Designing a minibinder against ribosomal protein uL23

A phenylalanine at the end of a helix marks this site on the target, large ribosomal subunit protein uL23 from the Microgenomates group. The site also takes in a strand near the target's N-terminus and a loop near its C-terminus. The binder is a helical miniprotein of 66 residues. All structures and binding outcomes here are computer predictions, not measurements.

Target sequence: MKLQPVLTEKSLGEAKRGNYTFWVEPSLTKHQIKRLIDDVFGVKVTKVRTLNLKKMVRKTLTGRKRVLPARKKAIVTLSEKDKIDLFEEKKTK

Starting binder: MSLEEAMDQMKEQAIETGDRREAEFMRNMFENAIERRAKTGSPEEVERLRRKMEEWFREVMEELNQ

Backbone model:
């Protein structure tokens, strides 16, 4: 079972609002995603939104087939007490 | 999946991605999880997890940018 945080400029902006984005296994339901996050990080997830990206097949200019596998993006909202701070970069010495 | 298993899994991802901000985000997530366990777990277990997280972060950051 895989859990990969999505860290784009947009997703980092949403993280400041308490909404965290992950790539998850496409077979996971909202309840399974909530349980996974709760168990791994010890937080309370109050809302889960999912987006299913379908498998795509395209031909390249050389006739090769390119397969983009199906993916599921999960956007989870944490309670205010459980906000996971993404620290702004601090300069190290 | 346990917290320790998640750390191990995400170590390879953090190194492959090569993004310091992603590594820092993951470290913060682990730290929060450990702090929650401190409320109900033994101090010895919490200290061991904290040491593992610190070593995890040190190793990742050494791979990313020396």
């Amino acid at each position: 079972m895989k859990l990969q945080p999505v860290l784009t400029e947009k997703s980092l902006g949403e993280a400041k609002r308490g909404n965290y984005t992950f790539w998850v296994e496409p077979s996971l339901t909202k309840h399974q995603i909530k349980r996974l996050i709760d168990d791994v990080f010890g937080v309370k997830v109050t809302k889960v939104r999912t987006l299913n990206l379908k498998k795509m097949v395209r031909k390249t200019l050389t006739g090769r087939k390119r397969v983009l596998p199906a993916r599921k993006k999960a956007i989870v909202t944490l309670s205010e007490k459980d906000k996971i701070d993404l620290f702004e970069e601090k300069k190290t010495k | 999946m346990s917290l320790e298993e998640a750390m191990d899994q995400m170590k390879e991802q953090a190194i492959e991605t090569g993004d310091r901000r992603e590594a820092e985000f993951m470290r913060n997530m682990f730290e929060n999880a450990i702090e929650r366990r401190a409320k109900t777990g033994s101090p010895e277990e919490v200290e061991r997890l904290r040491r593992k997280m610190e070593e995890w972060f040190r190793e990742v950051m050494e791979e990313l940018n020396q």

At the start, binder helix 2 supplies most of the interface. Its M29 and A33 rest on the phenylalanine, target F41, while its E22, F25 and M26 cover target P5 and L7 between them. Binder helix 1 meets target L3 and Q4. Each mutant is built on the best design so far, the incumbent, and compared with it. All changes are in the binder.

With A33F, the predicted association with the target deteriorates sharply. The alanine in helix 2 sits against target F41, and the mutant cannot be placed on the target with confidence. The likely reason is that an aromatic ring does not fit where a methyl group does. The alanine stays.

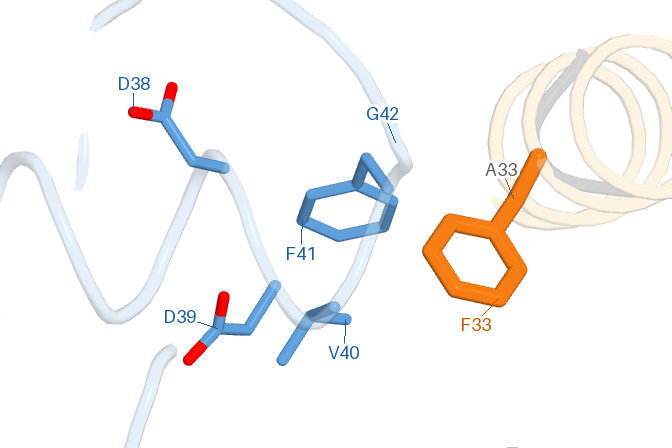
A33F laid onto the earlier pose near target V40, F41 and G42, with the old side chain gray, the new one orange and target residues blue. The close-ups each come from a single predicted structure, whose polar contacts are dashed; the description keeps to bonds found in a majority of the models.

The binder is altered by M26E, and its modelled grip is greatly loosened. The methionine in helix 2 lies on target P5, whereas the glutamate form has no reliable bound arrangement. Pressing a charge against a nonpolar ring would strip it of water without offering a partner, which may explain the loss. The change is dropped.

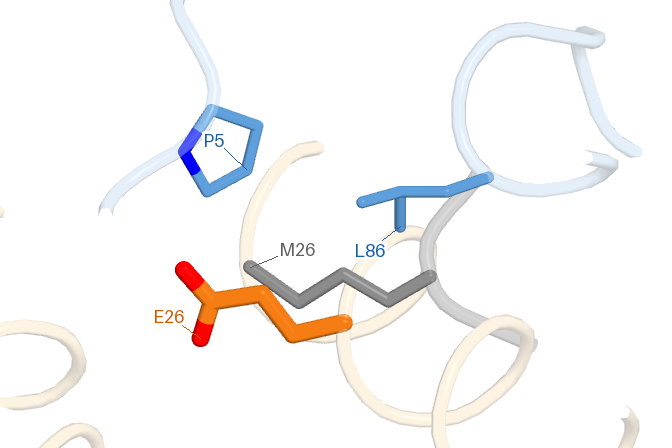
M26E beside target P5 and L86.

With E24Q, predicted binding holds about steady. Neither side chain at this helix 2 position keeps up any contact with the target, so removing the charge appears to matter little. The starting design remains the incumbent.

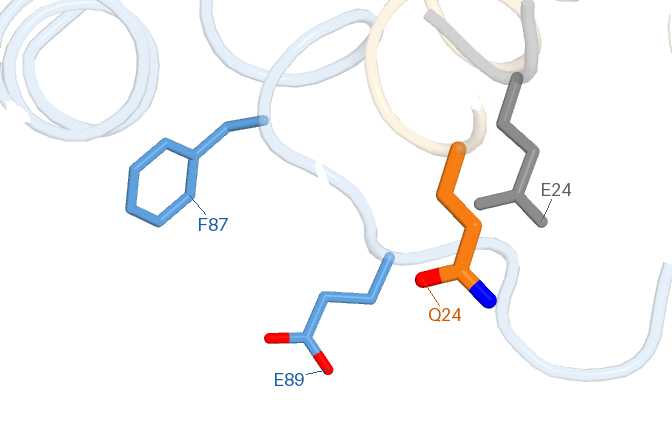
E24Q with target F87 and E89.

The L3I/R20G form is computed to perform on a par with the incumbent. Leucine and isoleucine at position 3 of helix 1 both just graze target V40, and position 20 in helix 2 has no lasting contact either way. Binder A6 picks up target V40 and binder M29 picks up target L86, to no evident benefit. Neither change is kept.

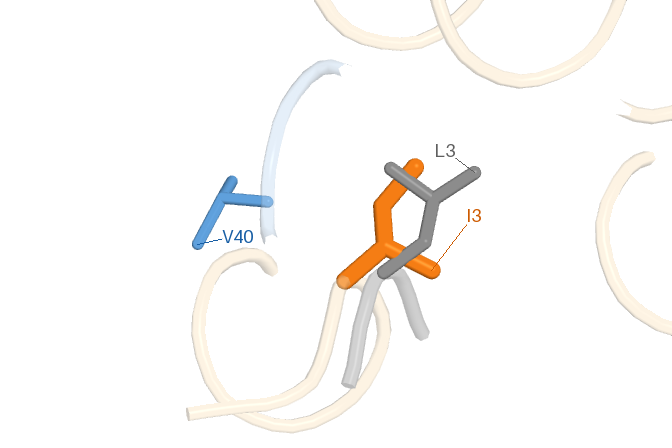
L3I next to target V40.

With S2N/F25Y, the modelled association seems to improve. Position 2, in the binder's opening loop, goes from no stable contact to brushing target V40. In helix 2, the phenylalanine lies against target P5, L7, Y20 and L86, while the tyrosine lies against target L7 and L12. Binder M29 now reaches target P5, and binder M1 reaches target L3. The nonpolar side chains may settle better this way, though neither change is tested alone. This mutant becomes the incumbent.

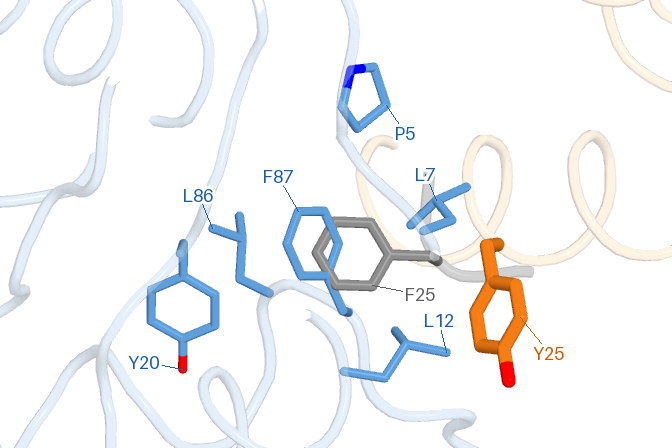
F25Y among target P5, L7, L12, Y20, L86 and F87.

The binder takes E22Q/R37H, both in helix 2, and its predicted grip tightens. Glutamine keeps the glutamate's contact with target L7 and adds a hydrogen bond to that residue's backbone; an amide can donate such a bond, as a carboxylate cannot. Histidine bonds to the backbone of target D39 and V40, just as arginine does. Binder N28 and N32 also engage target E89 and E88 respectively, while binder Q9 leaves target K2. The new bond at position 22 is a plausible contributor, but the gain belongs to the pair, and both carry forward.

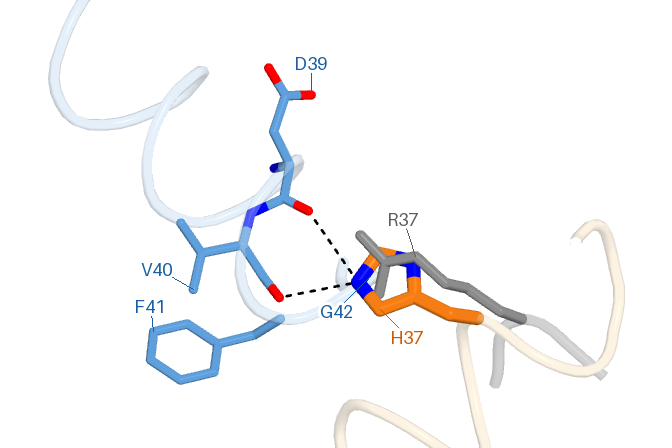
R37H beside target D39, V40, F41 and G42.

With M10W, computed binding weakens. The methionine in helix 1 rests on target L3 and P5. Tryptophan keeps these, extends to target Q4 and F41, and bonds to the backbone of target L3. However, binder M26 comes off target P5 and binder Y25 comes off target L7. The large ring seems to win its own contacts at the expense of helix 2, and the methionine stays.

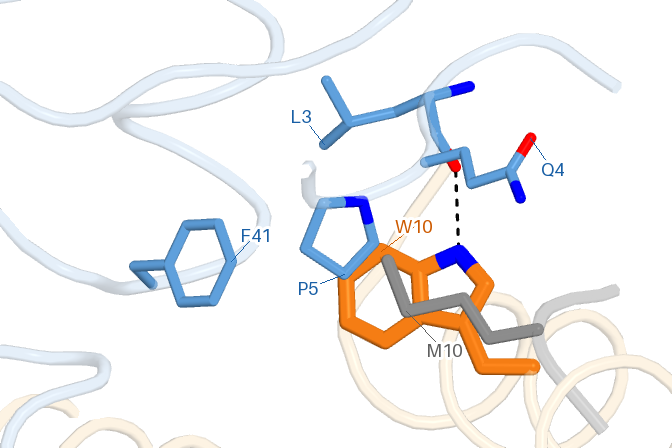
M10W with target L3, Q4, P5 and F41.

The Y25A/H37M form is predicted to perform worse than the incumbent. Alanine retains target L7 but gives up the tyrosine's contacts with target L12 and F87. Methionine cannot replace the histidine's hydrogen bonds to target D39 and V40, and only skims target V40, F41 and G42. Either loss along helix 2 could account for the result, and both changes are discarded.

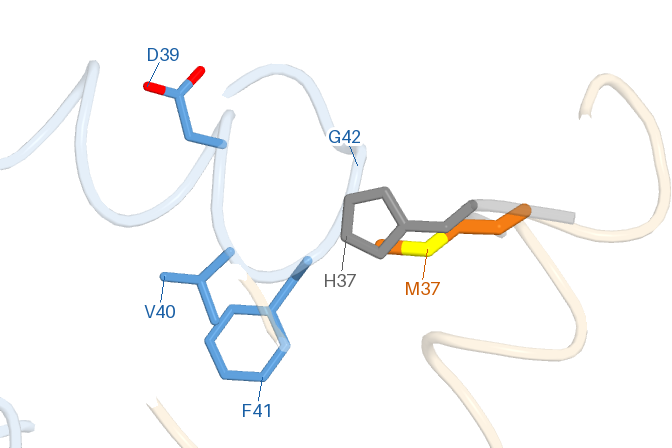
H37M near target D39, V40, F41 and G42.

With Q13G/N32S/E35R, the computed association appears to strengthen. Glycine in helix 1 gives up a hydrogen bond to the backbone of target P5 and most of the contact with target Q4. In helix 2, R35 forfeits the glutamate's salt bridge to target K90 and only just reaches target D85. Position 32 moves its backbone bonds from target L86 and E88 to target K83 and D85. Alongside it, binder N28 bonds to the backbone of target L86 and binder M29 meets target I84. A better fit to this target loop may outweigh the losses, though no single change can be credited. All three enter the incumbent.

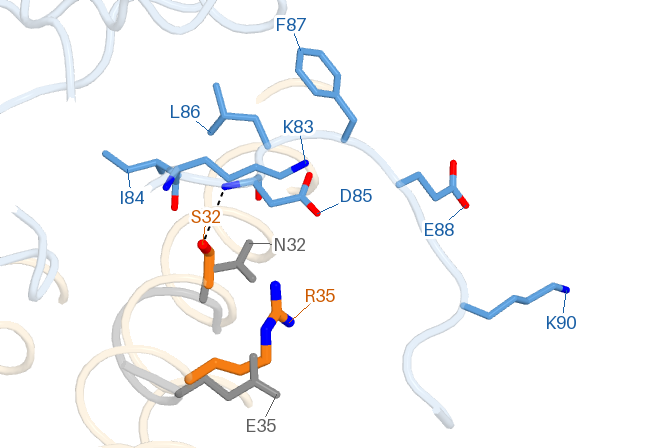
N32S and E35R with target K83 through E88 and K90.

The binder is altered by M10Y, and its expected grip becomes far looser. In place of the methionine's fit against target L3 and P5, there is no trustworthy bound structure to inspect. Taken with M10W, this suggests that the spot suits a slim, flexible side chain better than a rigid aromatic one. The incumbent stands.

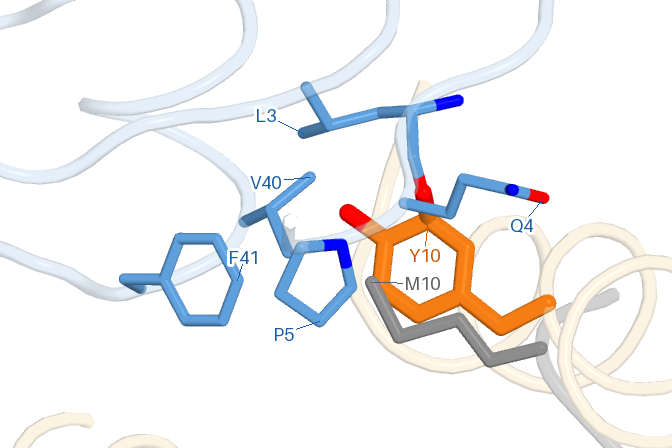
M10Y with target L3, Q4, P5, V40 and F41.

With Q9V/N28L, predicted binding weakens. The glutamine in helix 1 bonds to the backbone of target L3, and the asparagine in helix 2 to that of target L86. Valine instead rests on target M1, and leucine makes only glancing contact with target L86. Binder Q22 also shifts its bond from target L7 to P5. Nonpolar side chains cannot do the amides' hydrogen bonding, which is the probable cost. The pair is not kept.

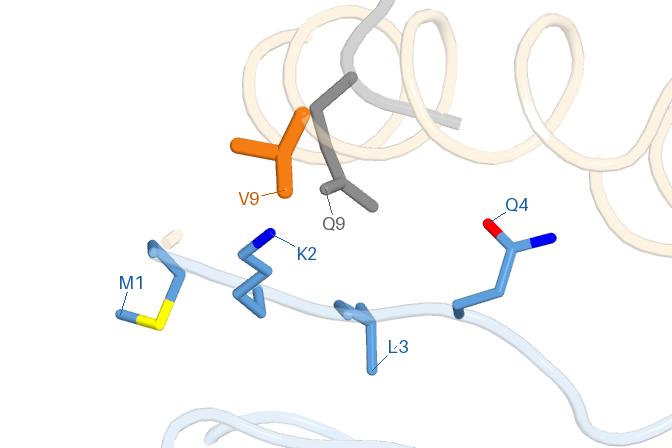
Q9V beside target M1, K2, L3 and Q4.

The R21E/E62A form performs far worse than the incumbent in the prediction. Neither position 21 in helix 2 nor position 62 in helix 3 has a persistent target contact, before or after. Elsewhere, binder N28 loses target L86 and binder M26 loses target L7. The contacts do not explain how these changes cause so large a drop, though altered charge interactions are one possibility. Both are dropped.

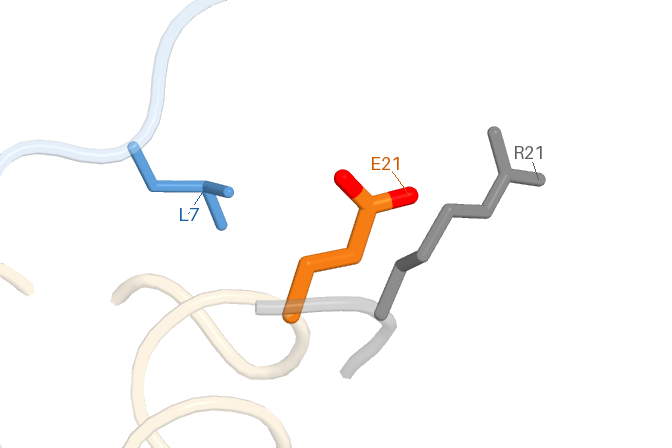
R21E shown with target L7.

With Q9V/N28L/A33G, the modelled association deteriorates greatly. The backbone bonds to target L3 and L86 vanish as before, and glycine scarcely reaches target F41, on which alanine rests. Since Q9V/N28L alone costs less on the same incumbent, A33G appears to add to the damage. Glycine removes the methyl group and also tends to destabilize a helix. The incumbent is unchanged.

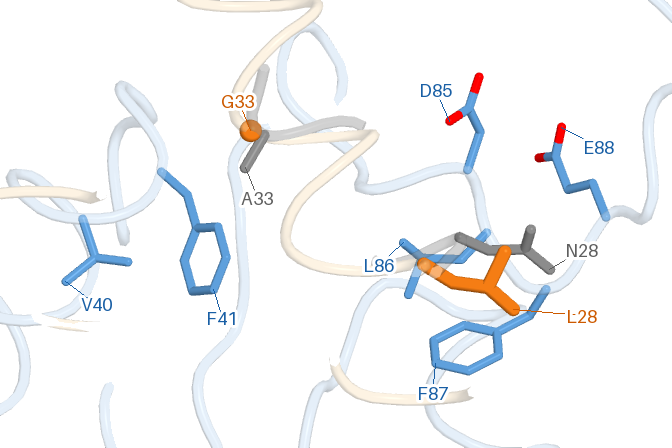
N28L and A33G with target V40, F41 and D85 through E88.

The binder takes A6L/M26F/S32H, and its predicted grip is much loosened. In helix 1, leucine meets target L3 and F41 in place of V40. In helix 2, phenylalanine keeps target L7 but loses P5, and histidine only brushes the target loop, without the serine's bonds to K83 and D85. Binder Q9 and M10 also stop packing against target L3. Each change adds bulk, so crowding is plausible, but the blame cannot be apportioned. None is kept.

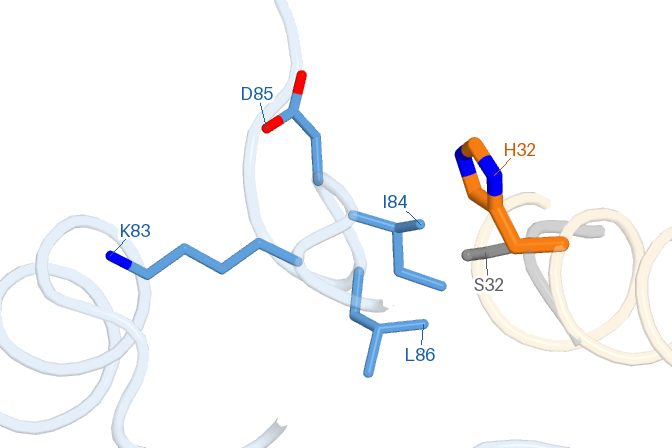
S32H beside target K83, I84, D85 and L86.

With Q22M/E31R, both in helix 2, computed binding stays about level. Methionine still lies on target L7 but lacks the glutamine's backbone bond, and position 31 has no settled contact in either form. That bond may be dispensable, or its loss may be offset by other shifts, such as a bond from binder H37 to target D39. The incumbent stays.

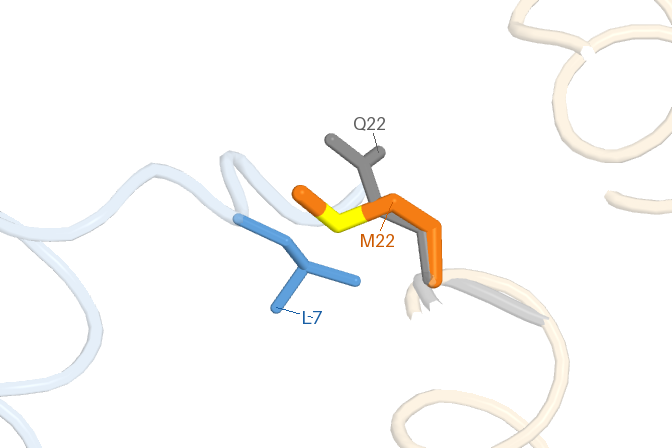
Q22M next to target L7.

The R36S form is predicted to perform better than the incumbent. The arginine in helix 2 touches target G42, V43 and D82, forms a salt bridge with D82 and bonds to the backbone of target K81. Serine touches only target G42, while neighbouring binder H37 regains its bond to the backbone of target D39. The contacts do not readily explain the gain. Perhaps holding a long, charged side chain in place costs more than it returns. The change is adopted.

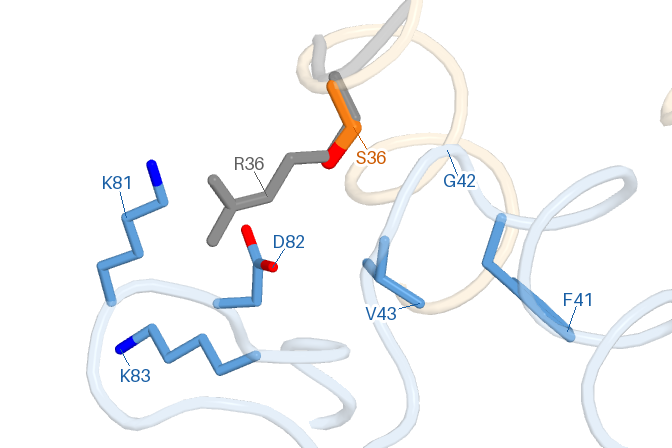
R36S among target F41, G42, V43, K81, D82 and K83.

This mutant is the best design overall. It carries S2N/Q13G/E22Q/F25Y/N32S/E35R/R36S/R37H and is predicted to bind far better than the start, with a confidently modelled interface.

Final binder: MNLEEAMDQMKEGAIETGDRRQAEYMRNMFESAIRSHAKTGSPEEVERLRRKMEEWFREVMEELNQ

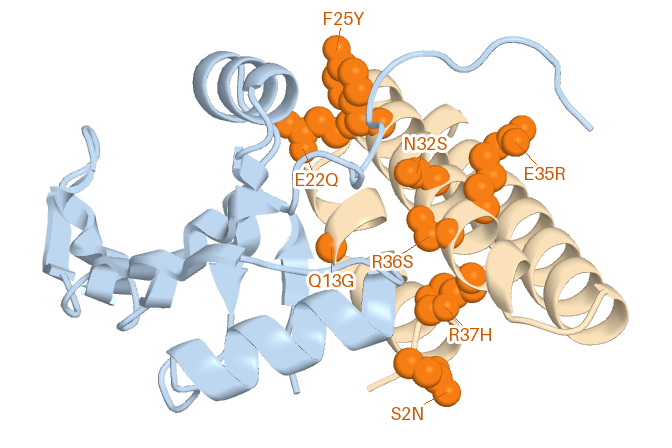
The whole final complex, with the target pale blue, the binder pale orange and side chains that differ from the start as orange spheres.

Against this target, the predictions favor a closely fitted nonpolar core. Binder M10 and M26 flank target P5, binder M29 spans target P5, F41, I84 and L86, and binder A33 sets a methyl group on target F41. Methionine is preferred to aromatics at 10 and to glutamate at 26, and alanine to both phenylalanine and glycine at 33. Position 29 is never varied, so its role rests on contacts alone. Tyrosine at 25, covering target L7, L12, L86 and F87, also appears favored, though it is only tested alongside other changes.

Around that core, the predictions favor polar side chains that bond to the target's backbone: binder Q9 to target L3, N28 to target L86, S32 to target D85, and H37 to target D39 and V40. This evidence also comes from combined changes. Binder position 22 seems to accept glutamine or methionine against target L7, and position 36 does better with serine than with a salt-bridging arginine. The things to avoid are extra bulk or charge in the core, nonpolar replacements at binder positions 9, 28 and 37, and the R21E/E62A pair, which is predicted to be costly even without steady target contact.